Editing a minibinder against a DUF2190 family protein

The target is a DUF2190 family protein from unclassified Caudoviricetes.

Target sequence: MARVKVSDGKSVKVIADKDYMDGDFAFVSGFHGFVIGDTPSGDPLVINIEQSEFEFKLADVVTGDVIYFADGALTKDSDAEGAVPVLRASTDSDADDIAWGILLPQSV

Starting binder sequence: QSLSYLEMYGYFSANLAALEAFYERYFAEDEEDRALYARLRAAIGEDEKAARQTFSRLYRNWRLRYVLQ

In silico complex, binder last:
């Protein structure tokens, strides 16, 4: 018998492609989000993919900015090679480069 | 639920009496927040980027301490 809903879809497990620390941003196996738990390369990596408000570090963020992932890092540069939109800023960055943002939907 | 960062910044930067009341209610007893408030007041009307950056930290402190838990 087929099941319609199997989870709340708030996190996924994928195989870690490198070492990750808790709270790192990851883009692995087509999923983007924030890592839950320190995870060695090759182990099951848990990524929080929920479209919730998260804390992140990036200089010169202005509320409403779209934040991309490119070349292993968060960036405001929408023109970066392979850039994918991953967060929308809900605050400006502070003097320590800390901001809050809403995780954007998963995309290809 | 709290007001958005941008809505609060817009209101308080234009209504300094309200900003002072907000400060006295939530920030006056914390040394870091007092310093941030002094920085904010010096920046409003002078340096918009500095004012927004400073208020961003005060807003996050307020959300974490009094709204989210």
């Amino acid at each position: 018998m087929a099941r319609v809903k199997v989870s709340d879809g708030k996190s996924v497990k994928v195989i870690a492609d490198k070492d990750y620390m808790d709270g790192d941003f990851a883009f692995v196996s087509g999923f983007h989000g924030f890592v839950i738990g320190d995870t060695p390369s090759g182990d099951p990596l848990v990524i929080n993919i929920e479209q919730s408000e998260f804390e992140f570090k990036l200089a010169d963020v202005v509320t409403g900015d779209v934040i991309y992932f490119a070349d292993g890092a968060l960036t405001k540069d929408s023109d970066a090679e392979g850039a994918v939109p991953v967060l929308r800023a809900s605050t400006d960055s502070d003097a320590d480069d800390i901001a809050w943002g809403i995780l954007l939907p998963q995309s290809v | 639920q709290s007001l958005s960062y941008l809505e609060m910044y817009g209101y308080f930067s234009a209504n300094l009496a309200a900003l002072e009341a907000f400060y006295e209610r939530y920030f006056a007893e914390d040394e870091e927040d007092r310093a941030l408030y002094a920085r904010l007041r010096a920046a409003i009307g002078e340096d918009e980027k500095a004012a927004r950056q400073t208020f961003s930290r005060l807003y996050r402190n307020w959300r974490l301490r009094y709204v989210l838990q």

All structures and all changes in binding described here are computational predictions, and none has been confirmed by measurement.

1. Y59→P replaces a tyrosine in the binder's helix 4 that rests against target T91. Would swapping the starting design for this variant improve predicted binding? No, it is a large setback, and the starting design stays. The variant has no reliable bound arrangement. Proline removes the ring and cannot donate a backbone hydrogen bond, so it probably disturbs the helix that makes most of the contacts.

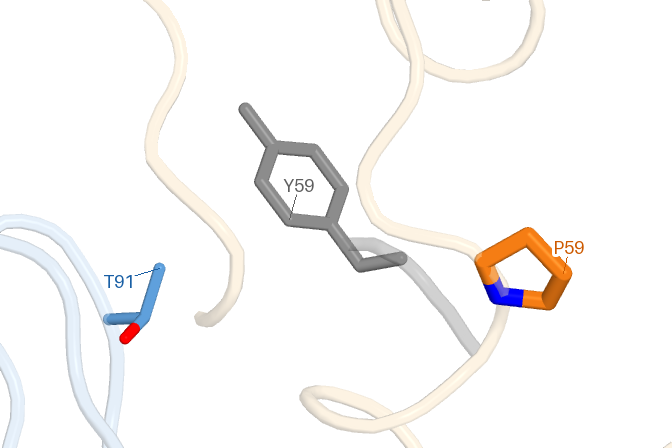
Y59→P is overlaid on the earlier pose near target T91, with the old side chain gray, the new one orange and the target blue. Throughout, dashed lines are the polar contacts of just the one model drawn; the discussion ignores those that don't recur across predictions.

2. Binder L6, in helix 1, grazes target T63, while Q53 in helix 4 lies against target D94 and loop residue L68 against target W100. Does L6→I + Q53→V + L68→I improve binding over the starting design? No, predicted binding declines sharply, and the edits are dropped. No convincing complex emerges. Valine and isoleucine branch close to the backbone and may fit poorly here, but no single edit can be blamed.

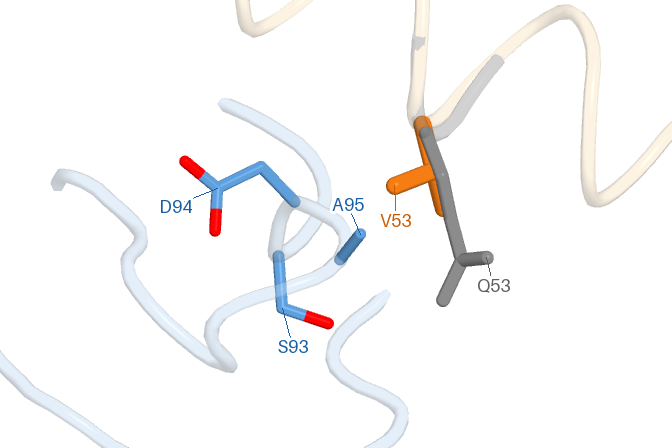
Q53→V is overlaid on the earlier pose beside target S93, D94 and A95.

3. In helix 4, binder Q53 touches target D94, and L64 touches target W100. Binder R60 forms salt bridges with target E55 and D94 and lies against target I98 and W100. What does Q53→R + R60→K + L64→R do to the interaction? It is predicted to tighten it, and this becomes the best design so far. R53 still touches target D94. K60 keeps the D94 bridge and W100 contact and hydrogen-bonds to the backbone of target I98, while R64 takes over the E55 bridge. Binder S56 also gains contact with target D94. More positive charge plausibly suits this acidic surface, though the credit belongs to the set.

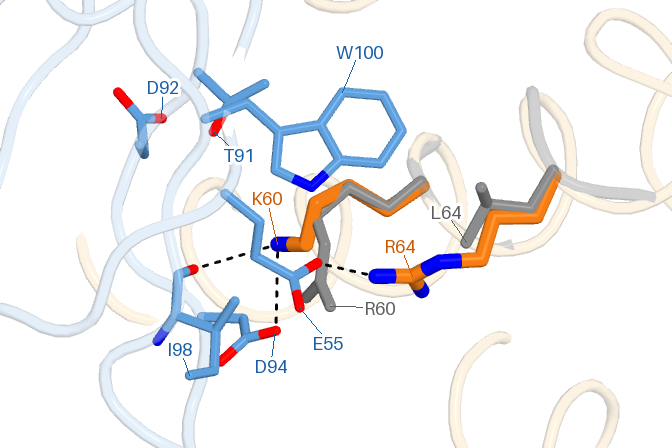
R60→K and L64→R are shown with target E55, T91, D92, D94, I98 and W100.

4. Binder F27, in helix 2, has no lasting target contact, R53 touches target D94, and K60 engages target D94, I98 and W100. Does F27→L + R53→Q + K60→R compromise binding? Yes, predicted binding is badly compromised, so all three edits from variant 3 stay. The binder's placement becomes uncertain. Q53 and R60 both work in the starting design, so the cause may be their combination with R64, or an effect of L27 on the binder's fold.

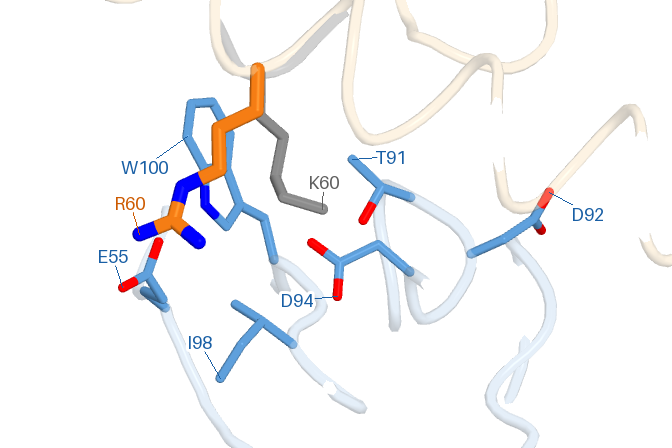
K60→R is overlaid on the earlier pose among target E55, D94, I98 and W100.

5. Binder Y5, in helix 1, lies against target T63, T91 and D92 and hydrogen-bonds to D92. Is it true that the Y5→W variant binds more poorly than the best design so far? Yes, it is predicted to bind far more poorly and is set aside. It finds no dependable position on the target. The larger double ring may be too bulky for this spot, or may point its hydrogen-bond donor away from target D92.

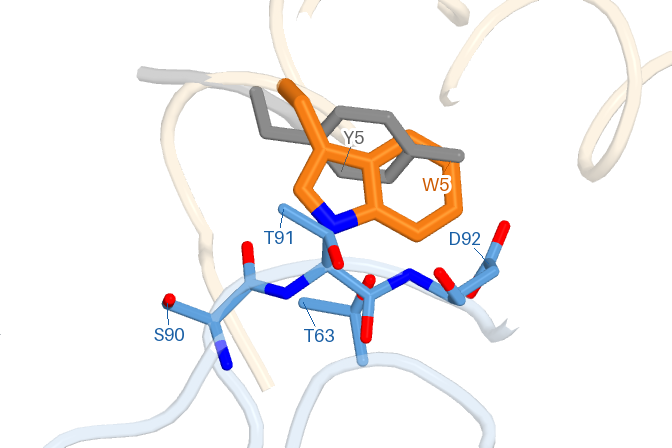
Y5→W is overlaid on the earlier pose near target T63, S90, T91 and D92.

6. Binder A35 sits in helix 3 and makes no consistent contact with the target. Does A35→E make a better or a worse binder? Neither, since predicted binding stays comparable, and the edit is not kept. E35 makes no consistent contact either. Its negative charge is probably too far from the target's acidic residues to matter.

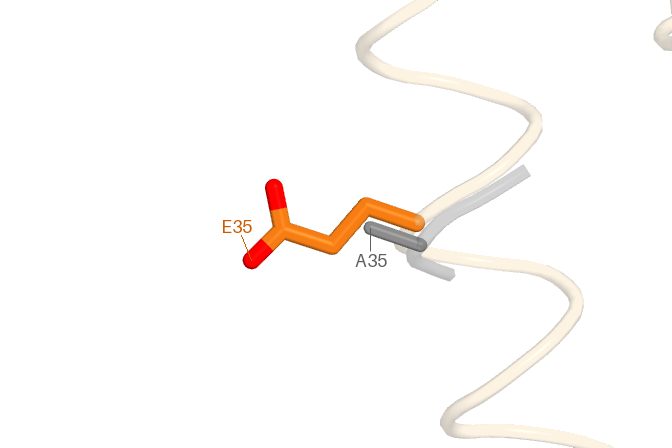
A35→E is shown with no target residue close enough to draw.

7. Binder R52, in helix 4, lies against target D92 and forms a salt bridge with it. Binder Y59 touches target T91, and K60 engages target D94, I98 and W100. Would taking R52→A + Y59→F + K60→L improve on the best design so far? No, the prediction is a major setback, and nothing carries forward. No clear binding mode remains. Losing two positive side chains that pair with aspartates is a likely cause, although the missing tyrosine hydroxyl may also count.

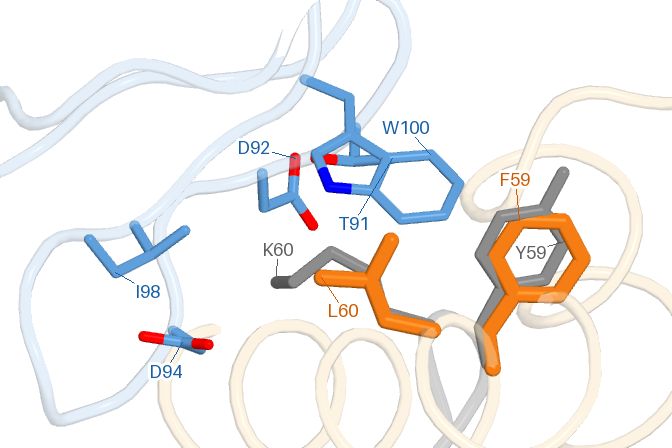
K60→L and Y59→F are overlaid on the earlier pose with target T91, D92, D94, I98 and W100.

8. Binder R53 rests against target D94. Does R53→K improve binding over the best design so far? No, predicted binding is on a par, and arginine stays. K53 makes the same contact with target D94. Both side chains are long and positive, which suggests that this contact does not depend on arginine's particular tip.

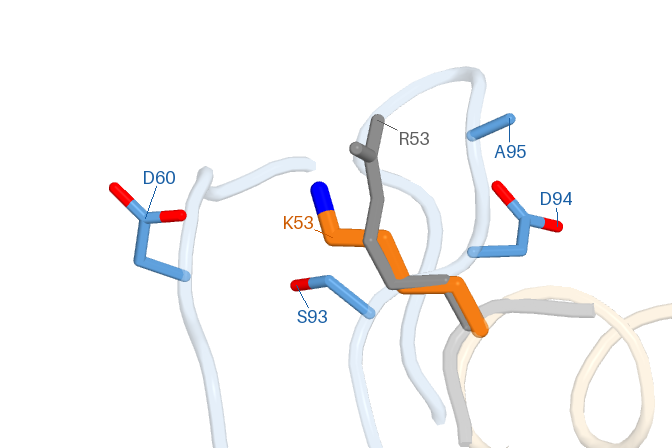
R53→K is shown with target D60, S93, D94 and A95.

9. Binder L6 brushes target T63, R53 touches target D94, and Y59 touches target T91. What does L6→Y + R53→T + Y59→T do to the interaction? It loosens it greatly in the prediction, and the edits are discarded. Y6 now lies against target T63, and both T53 and K60 lie against target D94. However, T59 loses its hold on target T91, and binder Y5 loses its hydrogen bond to target D92. Those losses, along with one less positive charge, may outweigh the added packing.

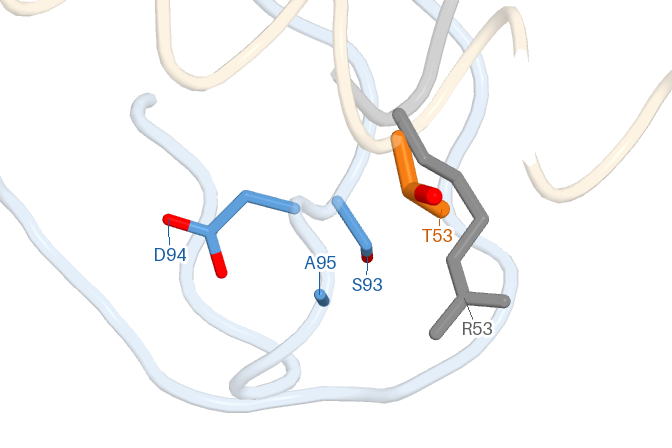
R53→T is shown beside target S93, D94 and A95.

10. Binder R52 both touches target D92 and pairs with its charge. Does R52→Y compromise binding? Yes, predicted binding suffers heavily, so R52 remains. The variant cannot be placed on the target with confidence. A stiff, neutral ring cannot replace the salt bridge, and this lone edit suggests that the alanine in variant 7 may have been costly too.

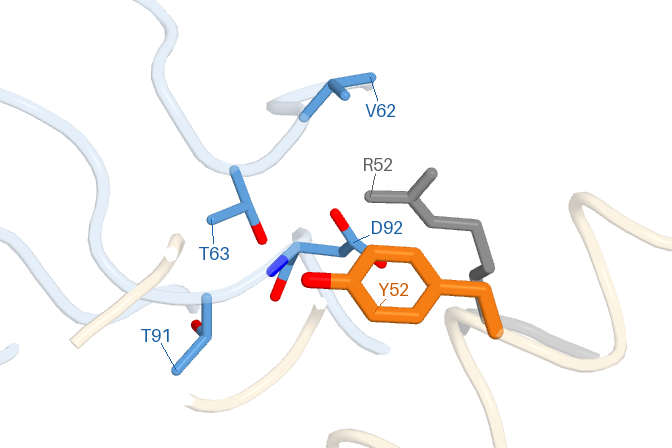
R52→Y is overlaid on the earlier pose near target V62, T63, T91 and D92.

11. Binder Y5 contacts target T63, T91 and D92, with a hydrogen bond to the last. Is it true that the Y5→Q variant binds more poorly than the best design so far? No, predicted binding is comparable, though tyrosine is retained. Q5 gives up target T63 but still touches target T91 and D92, hydrogen-bonding to both the side chain and backbone of D92. Binder K60 also gains contact with target T91. Given the tryptophan result, a well-placed hydrogen-bond donor seems more useful here than a large ring.

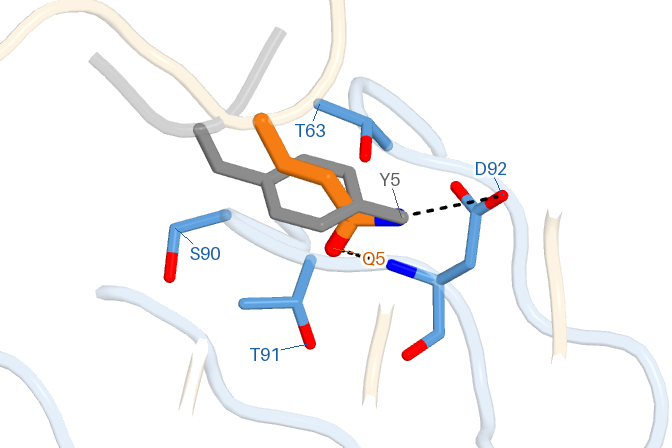
Y5→Q is shown with target T63, S90, T91 and D92.

12. Binder K60 forms a salt bridge with target D94, hydrogen-bonds to the backbone of target I98 and lies against target W100. Does K60→T make a better or a worse binder? A much worse one by prediction, so lysine stays. No trustworthy complex is found. Threonine is uncharged and probably too short to reach these partners, whereas lysine offers a long carbon chain for packing and a charged tip for bonding.

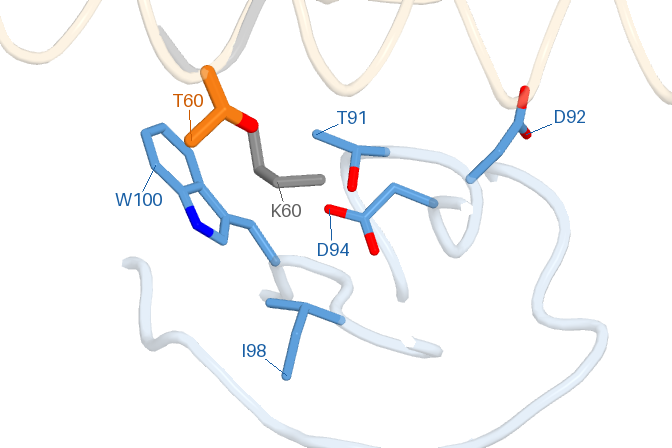
K60→T is overlaid on the earlier pose among target T91, D92, D94, I98 and W100.

13. Along helix 4, binder K49 forms a salt bridge with target D60, R57 with target D94 and D96, and R63 with target E53. R63 also touches target W100. Would switching to K49→E + R57→K + R63→M improve on the best design so far? No, it is a severe predicted setback and is not adopted. The binder has no well-defined docking position. E49 would face a like charge, M63 cannot form a salt bridge, and K57 may struggle to span two aspartates. Any of these could contribute.

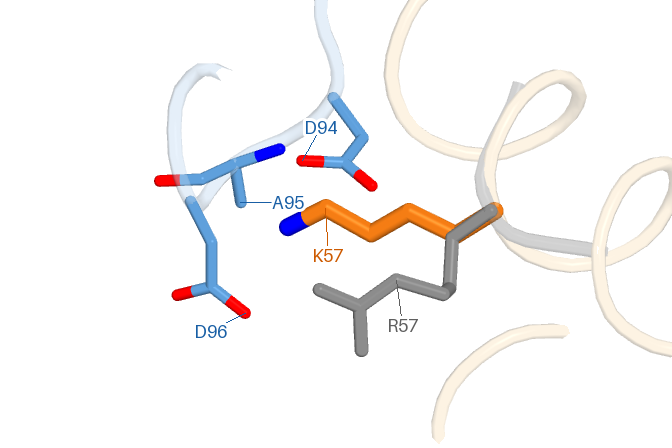
R57→K is overlaid on the earlier pose beside target D94, A95 and D96.

14. Binder L6 only skims target T63, R57 pairs with target D94 and D96, and R64 pairs with target E55. Does L6→A + R57→Y + R64→A improve binding over the best design so far? No, predicted binding falls steeply, and the set is dropped. The modelled complex is too uncertain to show new contacts. Removing two arginines that face acidic residues is a plausible cause, but this variant cannot separate the three edits.

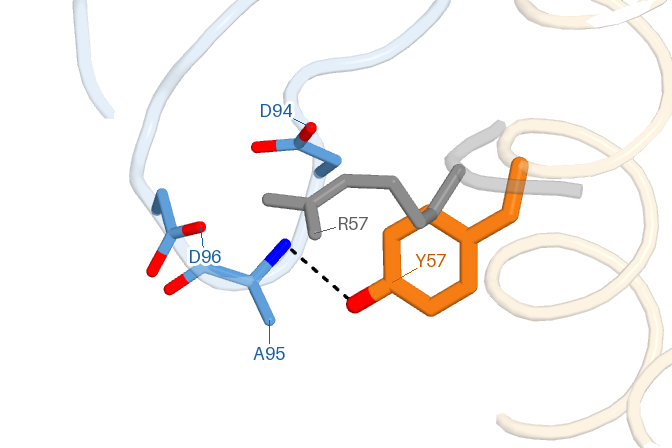
R57→Y is shown with target D94, A95 and D96.

15. Binder K49 pairs with target D60, R57 pairs with target D94 and D96, and K60 engages target D94, I98 and W100. What does K49→Y + R57→N + K60→G do to the interaction? It is expected to loosen it drastically, so the best design so far stands. No credible bound position appears. Three positive charges vanish, including both salt-bridge partners of target D94, and glycine may also destabilize helix 4.

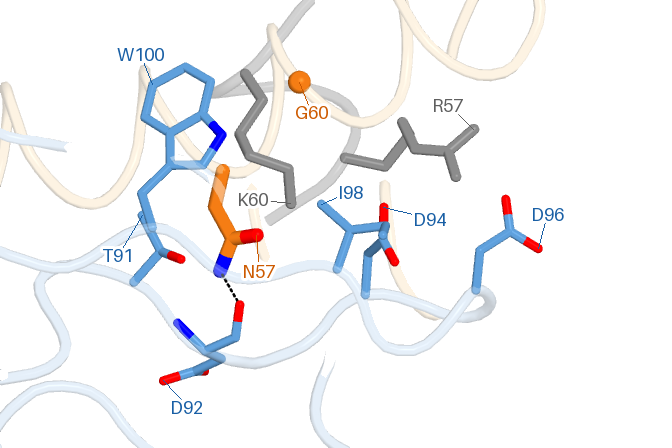
K60→G and R57→N are shown with target T91, D92, D94, D96, I98 and W100.

16. Binder R57 bridges target D94 and D96, Y59 rests on target T91, and L68 rests on target W100. Does R57→M + Y59→L + L68→I compromise binding? Yes, predicted binding is seriously compromised, and none of the edits is kept. Where the binder would sit is unclear. Methionine keeps much of arginine's length without its charge, so lost salt bridges are a reasonable suspect, though the other two edits may also spoil packing.

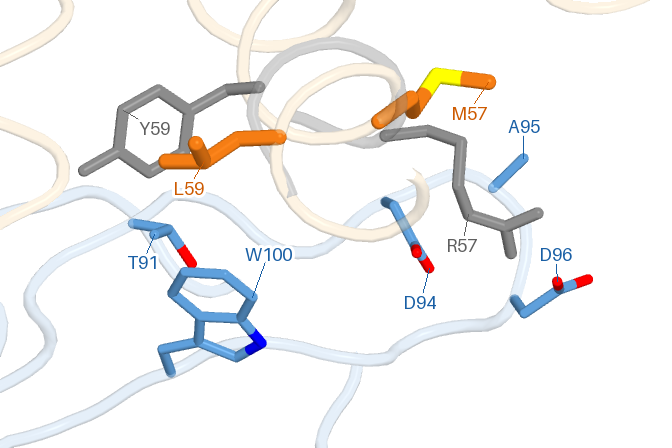
R57→M and Y59→L are shown with target T91, D94, A95, D96 and W100.

17. Binder L6 makes only glancing contact with target T63. Is it true that the L6→A variant binds more poorly than the best design so far? No, it is predicted to bind more strongly, and it becomes the best design so far. A6 still just grazes target T63, so this contact does not explain the gain. A small, helix-friendly residue may let helix 1 settle more comfortably. The result also suggests that the loss in variant 14 comes from its arginine edits.

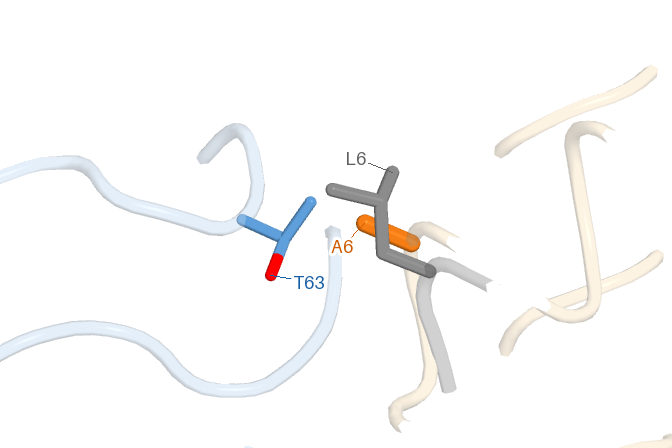
L6→A is shown beside target T63.

18. Binder S56, in helix 4, hydrogen-bonds to the backbone of target D92 and fits against target D92 and D94. Does S56→Y make a better or a worse binder? A far worse one in the prediction, so serine is kept. The variant yields no reliable complex. Serine's short hydrogen bond implies that the helix runs close to the target loop here, probably leaving no room for a ring.

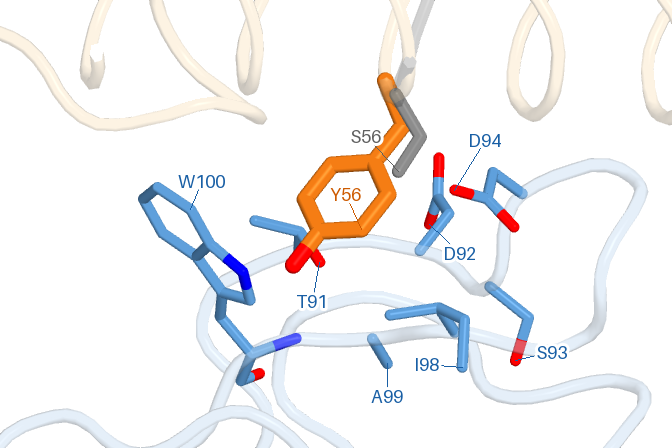
S56→Y is overlaid on the earlier pose near target T91, D92, S93, D94, I98, A99 and W100.

19. Binder Y5 touches target T63, T91 and D92 and hydrogen-bonds to D92, while A6 grazes target T63. Binder S56 touches target D92 and D94 and bonds to the D92 backbone. Would taking Y5→H + A6→D + S56→T improve on the best design so far? No, it is a large predicted setback, and the edits are dropped. H5 hydrogen-bonds to target T63 instead of D92, D6 has no lasting contact, and T56 keeps its packing but loses the backbone bond. Binder R52 also stops packing against target D92. Binder R53 gains a bond to the backbone of target D94 and a salt bridge with target D97, but these apparently cannot offset the weakened grip on D92.

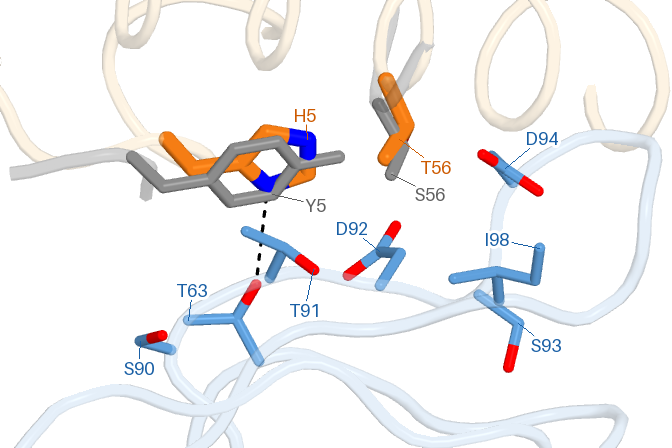
Y5→H and S56→T are shown with target T63, T91, D92, S93 and D94.

The best design overall is variant 17, which carries L6→A + Q53→R + R60→K + L64→R. It is predicted to bind far better than the starting design, with a confidently modelled interface.

Final binder sequence: QSLSYAEMYGYFSANLAALEAFYERYFAEDEEDRALYARLRAAIGEDEKAARRTFSRLYKNWRRRYVLQ

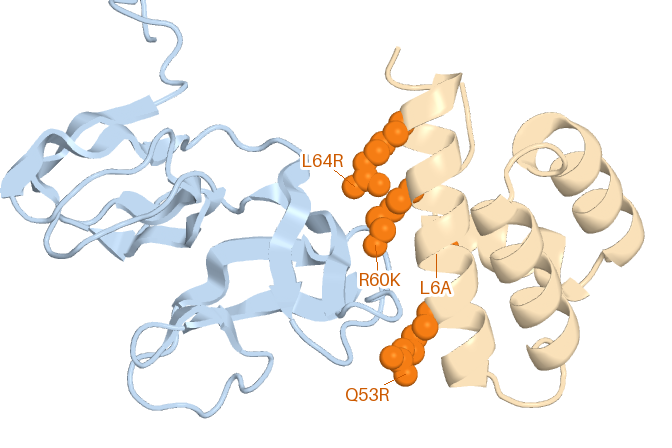
The final complex shows the target in pale blue and the binder in pale orange, with side chains that differ from the start as orange spheres.

Against this target, the predictions favor a helix lined with long, positive side chains. Binder K49 pairs with target D60, R52 with target D92, R57 with target D94 and D96, K60 with target D94, R63 with target E53, and R64 with target E55. Single edits support R52 and K60 most directly, while the evidence for the others comes from contacts and combined edits. Binder position 53 accepts arginine or lysine, and in the final design R53 touches target D94 and A95 and bonds to the A95 backbone.

Close fit also appears to matter. Around target D92, the predictions favor a small serine at binder position 56 and a hydrogen-bond donor, tyrosine or glutamine, at position 5, with alanine next door at position 6. Binder Y59 covers target T91, while binder K60, R63, R64 and L68 pack against target W100. The changes to avoid, by these predictions, are removing or reversing the salt-bridging charges, shortening position 60, adding bulky rings at positions 5, 52 or 56, and putting proline at position 59.